# Fitting a nanobody to a minor capsid protein

A histidine sat in a loop beside a set of strands rich in aromatic and aliphatic side chains. That was the landmark of our site, on a minor capsid protein from Alphaproteobacteria, and our binder was a 122-residue nanobody.

Here was the target, possibly a single domain of the protein: MPMLNAVKRRLVEHLSTLVNELHIGSDGSIATSEDGGARTLARVVPRVQIIDDTSILVEGSFNASYVFASPVQEVYIQYKDASTGEFIPVYRADIHSFIKNAENEVRFSFILEVS

And here was the starting nanobody: QVQLQESGGGLVQPGGSLTLSCAASGYFDSNTSLGWFRQAPGKENEGVAAIGVGDGRITYADSVKGRFTISRDNAKDTVYLRMNSLKPEDTAIYYCASETTYRRPRVYIYYWGQGTQVTVSS

Computed backbone of the complex, before any changes:
């Protein structure tokens, strides 16, 4: 049975309040529970915007001040449960590798959809 | 490795014309667009025109359509913005820029030039 749009909208509103961290990582810095996140190159608080009844836009940017010796090879979104301090993964992807330095700016843009 | 350097800015009268050049060196993937942004005093950056490296697709901001023409000379690694029928509101610093886009997830990588001033005034 397909989920009704009114229910999807309430789930989207809840999800939009939860997503609060966007991380980038290197080849050897995949942040998992086993790695403890120590391999994260950087993290930002993403901009989150509800775009329709089923979707949110999640965006994170890294301006010229972010400079790393290691290539950026992964991105992930998670939320930190305020009551427990637990990180809950929402989305992770390997990405086309690039060097982040003072000469470039990078924006990540995700549409998270409740289907 | 990407380097972008603008030239050709200056002072011009309303109704006049000016051509900006951008020397664009470095490797550009087929999913890269080269183009121009501008920033007028007290305003946000505005995309003006772009041309796709791989597909040659051209886009313009509504405010410049019919007056501005973007072109690329691949032999010289140069992007041009020909600006005709200039108005005082076209006064801005014009930046050459590259934008490379990857999907899954969507990633935008930008390089910026230093900017060149265009002033439209009598």
């Amino acid at each position: 049975m397909p989920m009704l749009n009114a229910v999807k909208r309430r789930l989207v509103e809840h999800l939009s309040t939860l997503v609060n961290e966007l991380h980038i990582g290197s080849d050897g810095s995949i942040a998992t529970s086993e790695d403890g996140g120590a391999r994260t190159l950087a993290r930002v608080v993403p901009r989150v915007q509800i775009i329709d009844d089923t979707s949110i836009l999640v965006e994170g940017s890294f301006n010229a001040s972010y400079v790393f010796a290691s290539p950026v090879q992964e991105v992930y979104i998670q939320y930190k449960d305020a009551s427990t301090g637990e990180f809950i993964p929402v989305y992770r992807a390997d990405i086309h590798s690039f060097i982040k330095n003072a000469e470039n700016e990078v924006r990540f843009s995700f549409i998270l959809e409740v289907s | 490795q990407v380097q972008l350097q603008e030239s050709g800015g200056g002072l011009v009268q309303p109704g006049g014309s000016l051509t900006l050049s951008c020397a664009a060196s470095g490797y550009f993937d087929s999913n890269t667009s080269l183009g121009w942004f501008r920033q007028a005093p007290g305003k946000e950056n505005e995309g003006v025109a772009a041309i796709g490296v791989g597909d040659g697709r051209i886009t313009y901001a509504d405010s410049v359509k019919g007056r501005f023409t973007i072109s690329r000379d691949n032999a010289k690694d140069t992007v041009y913005l020909r600006m005709n029928s200039l108005k005082p509101e076209d006064t801005a610093i014009y930046y050459c820029a590259s934008e490379t886009t990857y999907r899954r997830p969507r990633v935008y990588i930008y390089y910026w030039g230093q900017g060149t001033q265009v002033t439209v005034s009598s």

Every structure and binding outcome you will meet was computed, and none was measured. Numbering ran sequentially along each chain, without an antibody scheme.

At the start, the binder relied mainly on its CDR3 loop. Its P105 rested on target Y91, A93 and F110, its Y110 lay against target R107, and its Y111 hydrogen-bonded to target N104. Framework W112 met target E105. Each mutant was made from, and compared with, the current lead, meaning the best design so far.

## R104Q and Y110F

Together, R104Q and Y110F were predicted to be detrimental to binding. Binder position 104 traded a glancing contact with target Y91 for one with D94. At binder 110, the ring lost its hydroxyl but stayed on target R107, and the backbone gained a hydrogen bond with E105. These contacts did not explain the loss.

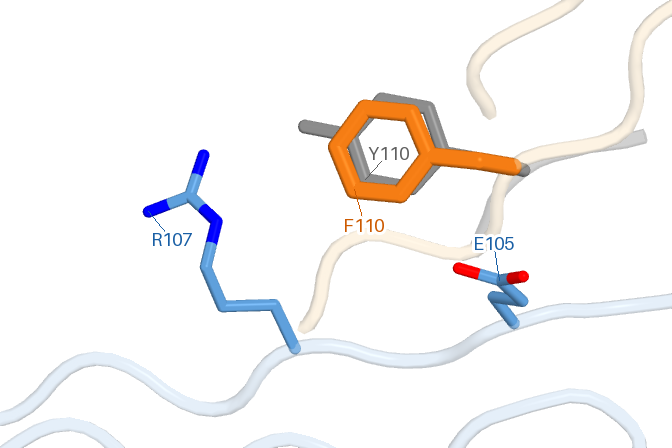
Binder Y110F near target E105 and R107, with the old side chain gray, the new one orange and the target's residues blue. Each close-up shows one of several predicted models, with close polar atoms joined by dashes; the text follows the consensus of the predictions, so the two can differ.

## S33Y and Y110F

Think of S33Y with Y110F as a predicted downgrade to binding. Position 33, in CDR1, had no lasting target contact before or after. Binder F110 again made a backbone hydrogen bond with target E105, and now leaned on E105 instead of R107. Neither mutation could be blamed alone.

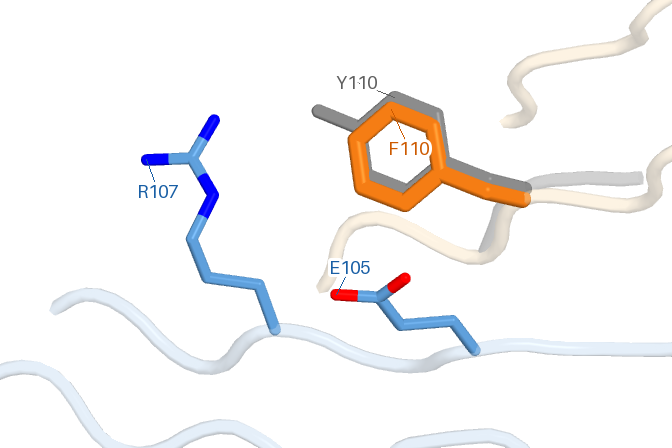
Binder Y110F beside target E105 and R107.

## R104N and Y110I

For R104N with Y110I, the predicted outcome was a loss of affinity. Binder N104 only grazed target Y91 and D94. Binder I110 and W112 gained backbone hydrogen bonds with target E105 and E103, respectively, but position 110 no longer covered target R107. A flat ring may have suited that arginine better than a branched chain did.

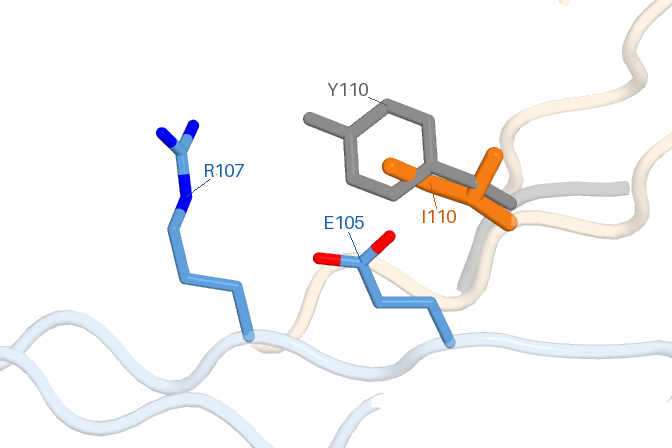
Binder Y110I with target E105 and R107.

## R104M, P105K and R106K

In the model, R104M, P105K and R106K rendered the binder far less sticky toward the target. The mutant could not be placed reliably. Both arginines had only brushed the target, whereas P105 had nestled against target Y91, A93 and F110. The likeliest culprit was the exchange of a rigid, nonpolar proline for a flexible, charged lysine, although it was not tested alone.

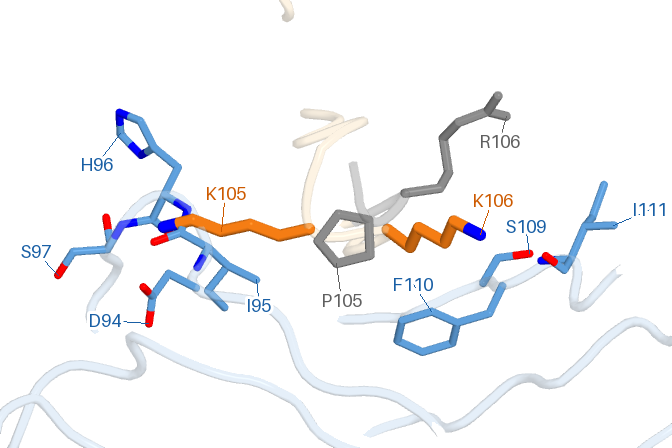
Binder P105K and R106K laid onto the earlier design's pose, with target D94 to S97 and S109 to I111.

## Y110S

Y110S was expected to be strongly detrimental to binding, relative to the current lead. No dependable pose emerged. Serine kept a hydroxyl but discarded the ring that had lain against target R107, suggesting that this arrangement needed bulk at binder 110. The starting design remained the current lead.

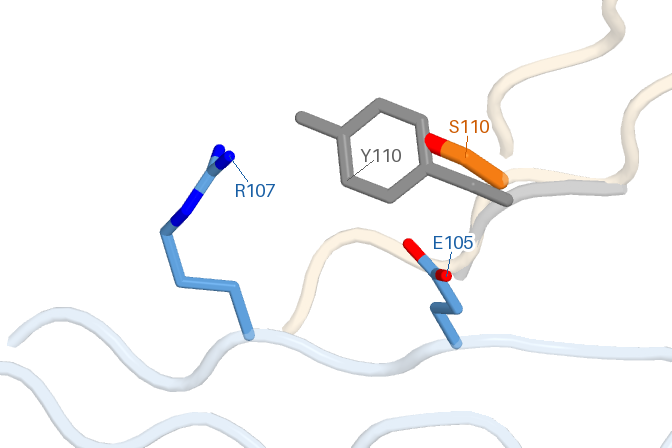
Binder Y110S laid onto the earlier design's pose, near target E105 and R107.

## V107Y

Think of V107Y as a predicted upgrade to binding. The valine had made no persistent contact. Tyrosine reached target I95 and F108 and hydrogen-bonded to the backbone of H96, our landmark histidine. The longer side chain probably helped by covering hydrophobic surface that valine had missed.

Elsewhere, binder Q1 gained a hydrogen bond to the backbone of target I99, and binder W112 settled against target E103 with a backbone hydrogen bond. This mutant became the current lead.

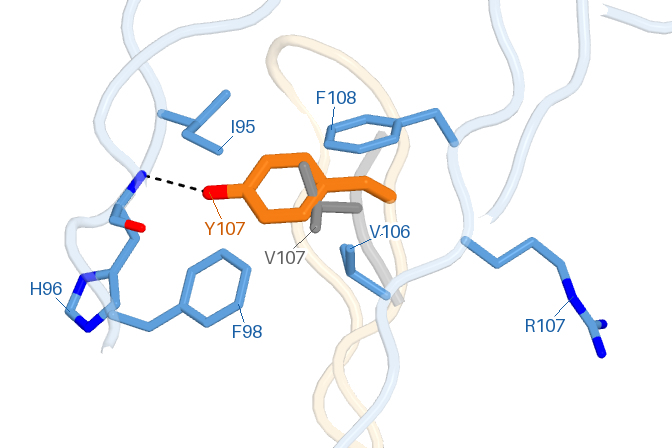
Binder V107Y among target I95, H96, F98, V106, R107 and F108.

## Y108E and Y110F

For Y108E with Y110F, the predicted outcome was a gain of affinity. Binder 108 kept its backbone hydrogen bond with target R107, as did 110 with E105, but both gave up their packing contacts. A glutamate near the target's arginine may have offered a favorable charge, though no salt bridge appeared and neither mutation was isolated. Both were carried forward.

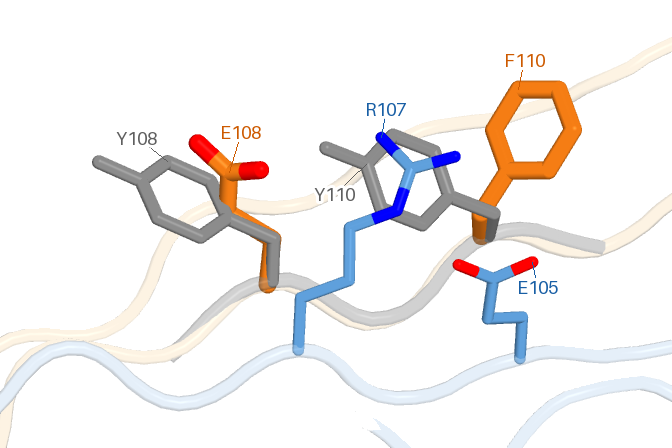
Binder Y108E and Y110F alongside target E105 and R107.

## I109F

I109F rendered the modelled binder far less sticky. Isoleucine had rested on target F98 and V106, and phenylalanine kept both while adding H96. Binder P105, Y107 and F110 also picked up contacts, while Q1 lost its packing against target I99. Perhaps the ring fitted this pose awkwardly, but the contacts gave no clear reason for so large a drop.

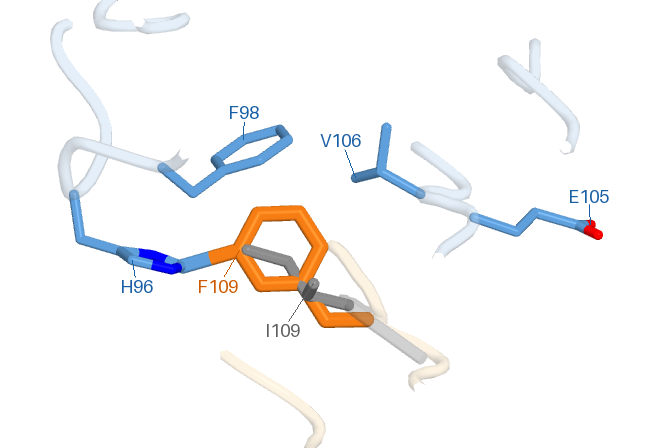
Binder I109F with target H96, F98, E105 and V106.

## E108I, I109F and F110Y

E108I, I109F and F110Y were together predicted to be very detrimental to binding. The binder slid along the target's strand: the backbone partner of binder 108 moved from R107 to S109, and that of 110 from E105 to R107. Binder F109 touched target F108 as well as F98 and V106.

Meanwhile, binder P105 came away from target Y91 and F110, and binder R106 lost its backbone bond with S109. Unseating the proline may have outweighed new packing by binder R106, Y107 and Y111. The current lead stayed.

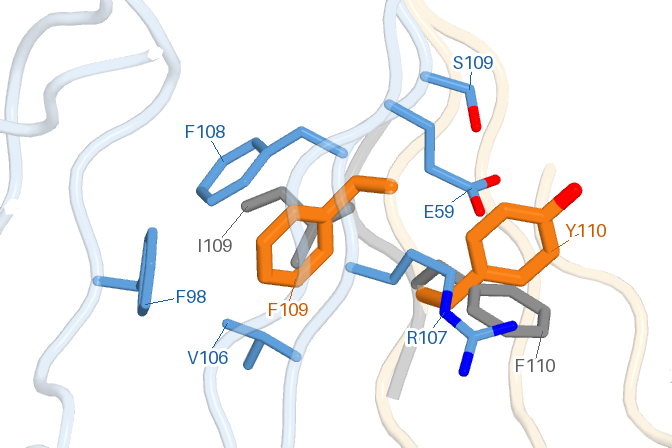
Binder I109F and F110Y, with the old binder laid onto the new pose, near target E59, F98 and V106 to S109.

## Y107L, E108I and I109F

Think of Y107L, E108I and I109F as an upgrade to predicted binding. The pose shifted again, pairing binder I108 with the backbone of target S109. Binder L107 gave up the tyrosine's bond to target H96 and settled among V75, F108, S109 and F110. Binder F109 spread across target I95, F98, V106 and F108. Earlier hydrogen bonds from binder Q1, R106 and F110 were lost, while V2 bonded to target S97 and D29 to H96.

Now compare the previous mutant, which differed only in having tyrosines at 107 and 110. Here, binder P105 kept its aromatic neighbors. The smaller leucine plausibly let the shifted strand sit properly, although the credit belonged to the combination. This became the current lead.

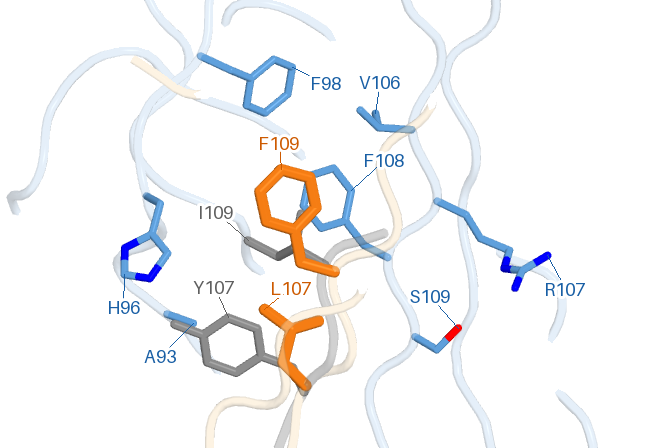
Binder Y107L and I109F, with the old binder laid onto the new pose, near target A93, H96, F98 and V106 to S109.

## Y102D, R106K and Y111H

For Y102D, R106K and Y111H, the predicted outcome was a large loss of affinity. Binder K106 retained the contacts with target I111, and H111 those with F98, N104 and V106. Binder Y102, however, had covered target I95 and H96 and bonded to the histidine's backbone, and aspartate did none of that. Losing this ring seemed the main cause, though binder Q1, P105 and L107 also shed contacts.

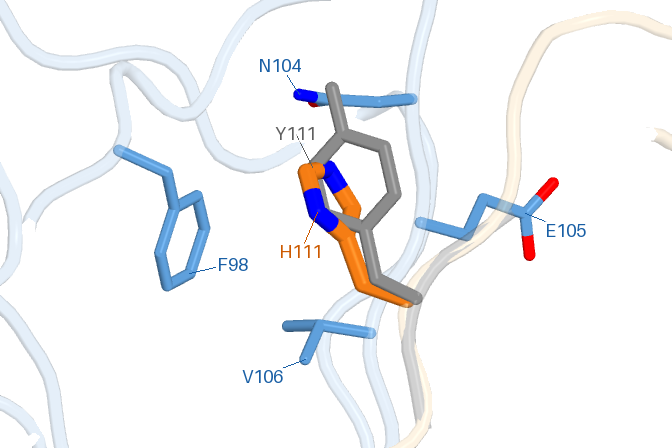
Binder Y111H beside target F98, N104, E105 and V106.

## F109L

In the model, F109L rendered the binder less sticky. Leucine held on to target V106 and F108 but no longer reached I95 or F98. So phenylalanine, harmful when introduced alone in the earlier pose, was preferred over leucine here, probably because its ring spanned the whole hydrophobic patch.

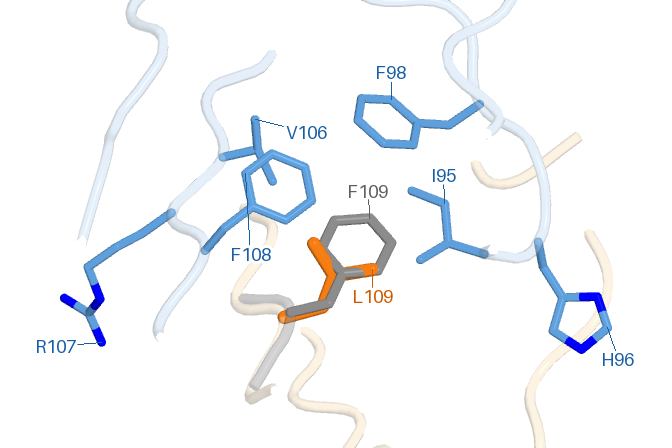
Binder F109L among target I95, H96, F98, V106, R107 and F108.

## F28L

F28L was predicted to be roughly neutral for binding. Neither side chain at this CDR1 position made lasting contact with the target, which fitted the lack of effect. The mutation was not kept.

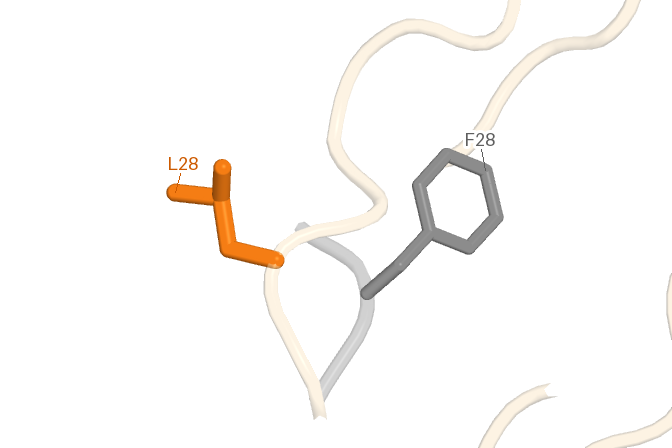
Binder F28L, with no target residue close enough to be drawn.

## E99K and F110Y

Think of E99K with F110Y as about neutral for predicted binding. Binder 99 did not engage the target with either charge. At binder 110, tyrosine lay against target R107 and paired with its backbone just as phenylalanine had, so the hydroxyl apparently added little. The current lead stood.

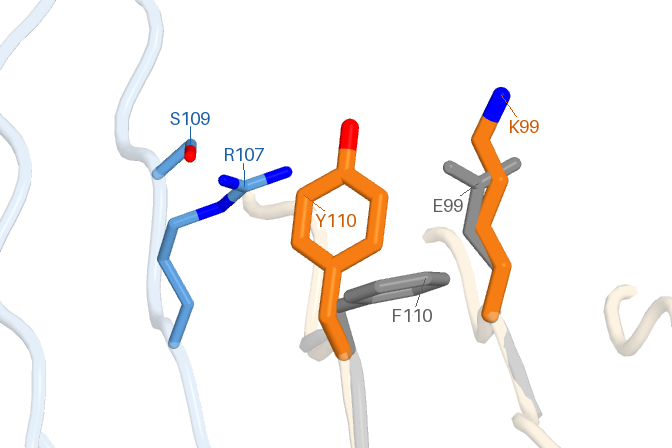
Binder F110Y and E99K with target R107 and S109.

## L34I, R104E and F110Y

For L34I, R104E and F110Y, the predicted outcome was essentially no change in affinity. Binder 34 and 104 lacked stable target contacts before and after, even with the charge at 104 reversed. Binder Y110 again preserved the contacts with target R107. None was carried forward.

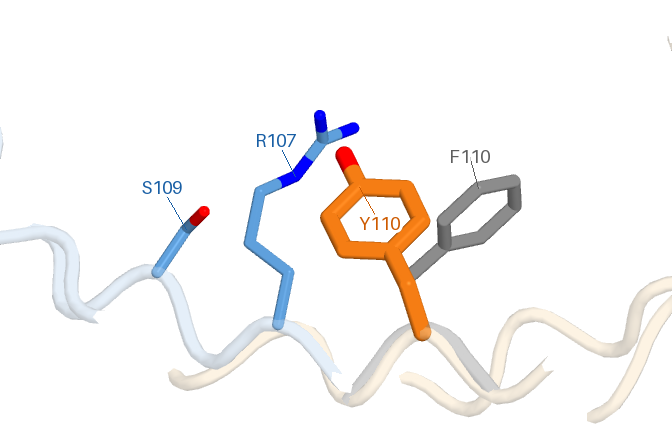
Binder F110Y near target R107 and S109.

## F28L, N31D and F110Y

F28L, N31D and F110Y left the modelled binder about as sticky as before. The two CDR1 positions still had no regular target partner, and either ring at binder 110 served against target R107. The current lead was unchanged.

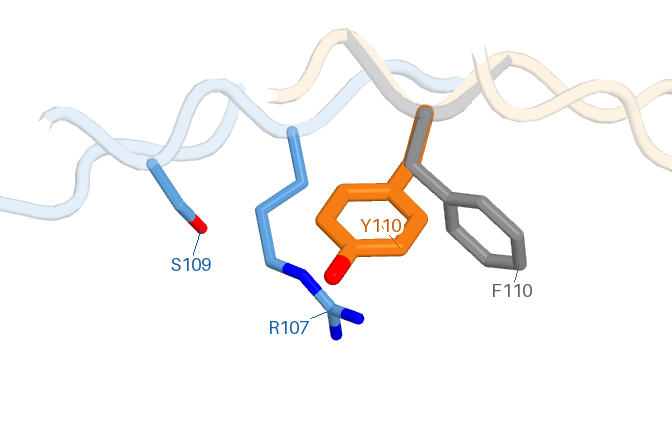
Binder F110Y alongside target R107 and S109.

## Y102F, P105Y and Y111H

Y102F, P105Y and Y111H were expected to be severely detrimental to binding. The model found no trustworthy placement. The mutations removed the hydroxyl of binder 102 near target H96, replaced the proline seated on target Y91, R92, A93 and F110, and shrank the ring against target F98, N104 and V106. Both mutants that replaced P105 thus lacked a reliable pose, which cast suspicion on that change without isolating it.

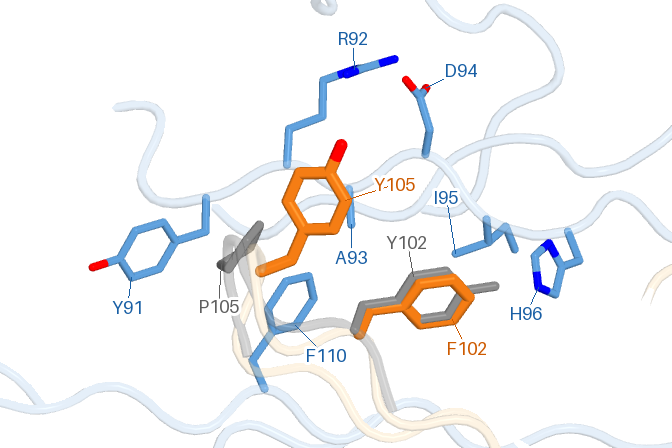
Binder P105Y and Y102F laid onto the earlier design's pose, with target Y91 to H96 and F110.

## Y102N, L107F and F109I

Think of Y102N, L107F and F109I as a steep downgrade to predicted binding. Binder N102 lost the tyrosine's hold on target I95 and H96. Binder F107 lay on target A93, I95 and F110, abandoning V75, F108 and S109, while binder I109 missed F98 and V106. The hydrogen bonds from binder V2 and D29 also vanished. Several of these losses probably added up.

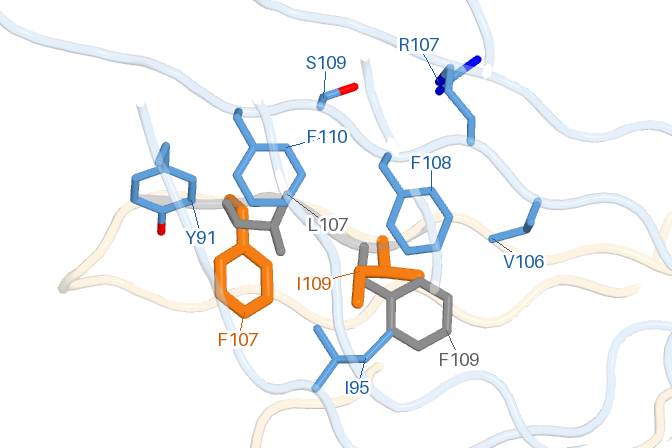
Binder L107F and F109I with target Y91, I95 and V106 to F110.

## V107L, Y108I, I109F and Y110F together

The best design overall was the one reached through Y107L, E108I and I109F. It differed from the start by V107L, Y108I, I109F and Y110F, and it was predicted to bind far better, with a confidently modelled interface.

Its sequence was: QVQLQESGGGLVQPGGSLTLSCAASGYFDSNTSLGWFRQAPGKENEGVAAIGVGDGRITYADSVKGRFTISRDNAKDTVYLRMNSLKPEDTAIYYCASETTYRRPRLIFFYWGQGTQVTVSS

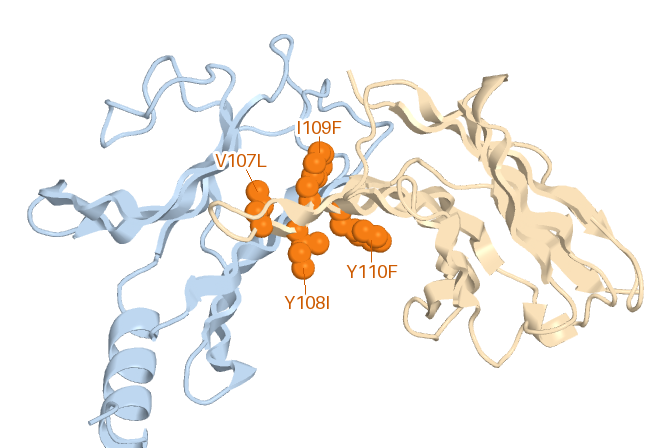
The whole final complex, with the target pale blue, the binder pale orange and the side chains that differ from the start as orange spheres.

So what did this target want? The predictions favored a binder strand paired along the target's own, with the backbones of binder R106, I108, F110 and W112 bonded to target I111, S109, R107 and E105, respectively. Alongside that ladder, they favored nonpolar side chains matched to their patches: proline at binder 105 against target Y91 and F110, leucine at 107 against V75 and F108, and phenylalanine at 109 reaching I95 and F98.

Around this core, the favored design kept binder Y102 and D29 at the landmark H96, and binder Y111 against target F98 and N104. Either phenylalanine or tyrosine served at binder 110, while 28, 31, 34, 99 and 104 tolerated the changes tried in the final pose.

The predictions argued against serine at binder 110 and, in the final pose, a smaller side chain at 109. On the evidence of combined mutations, they also disfavored replacing P105 or putting a short polar residue at 102. Finally, they disfavored introducing F109 by itself: that ring paid off only when its neighbors at 107 and 108 changed with it.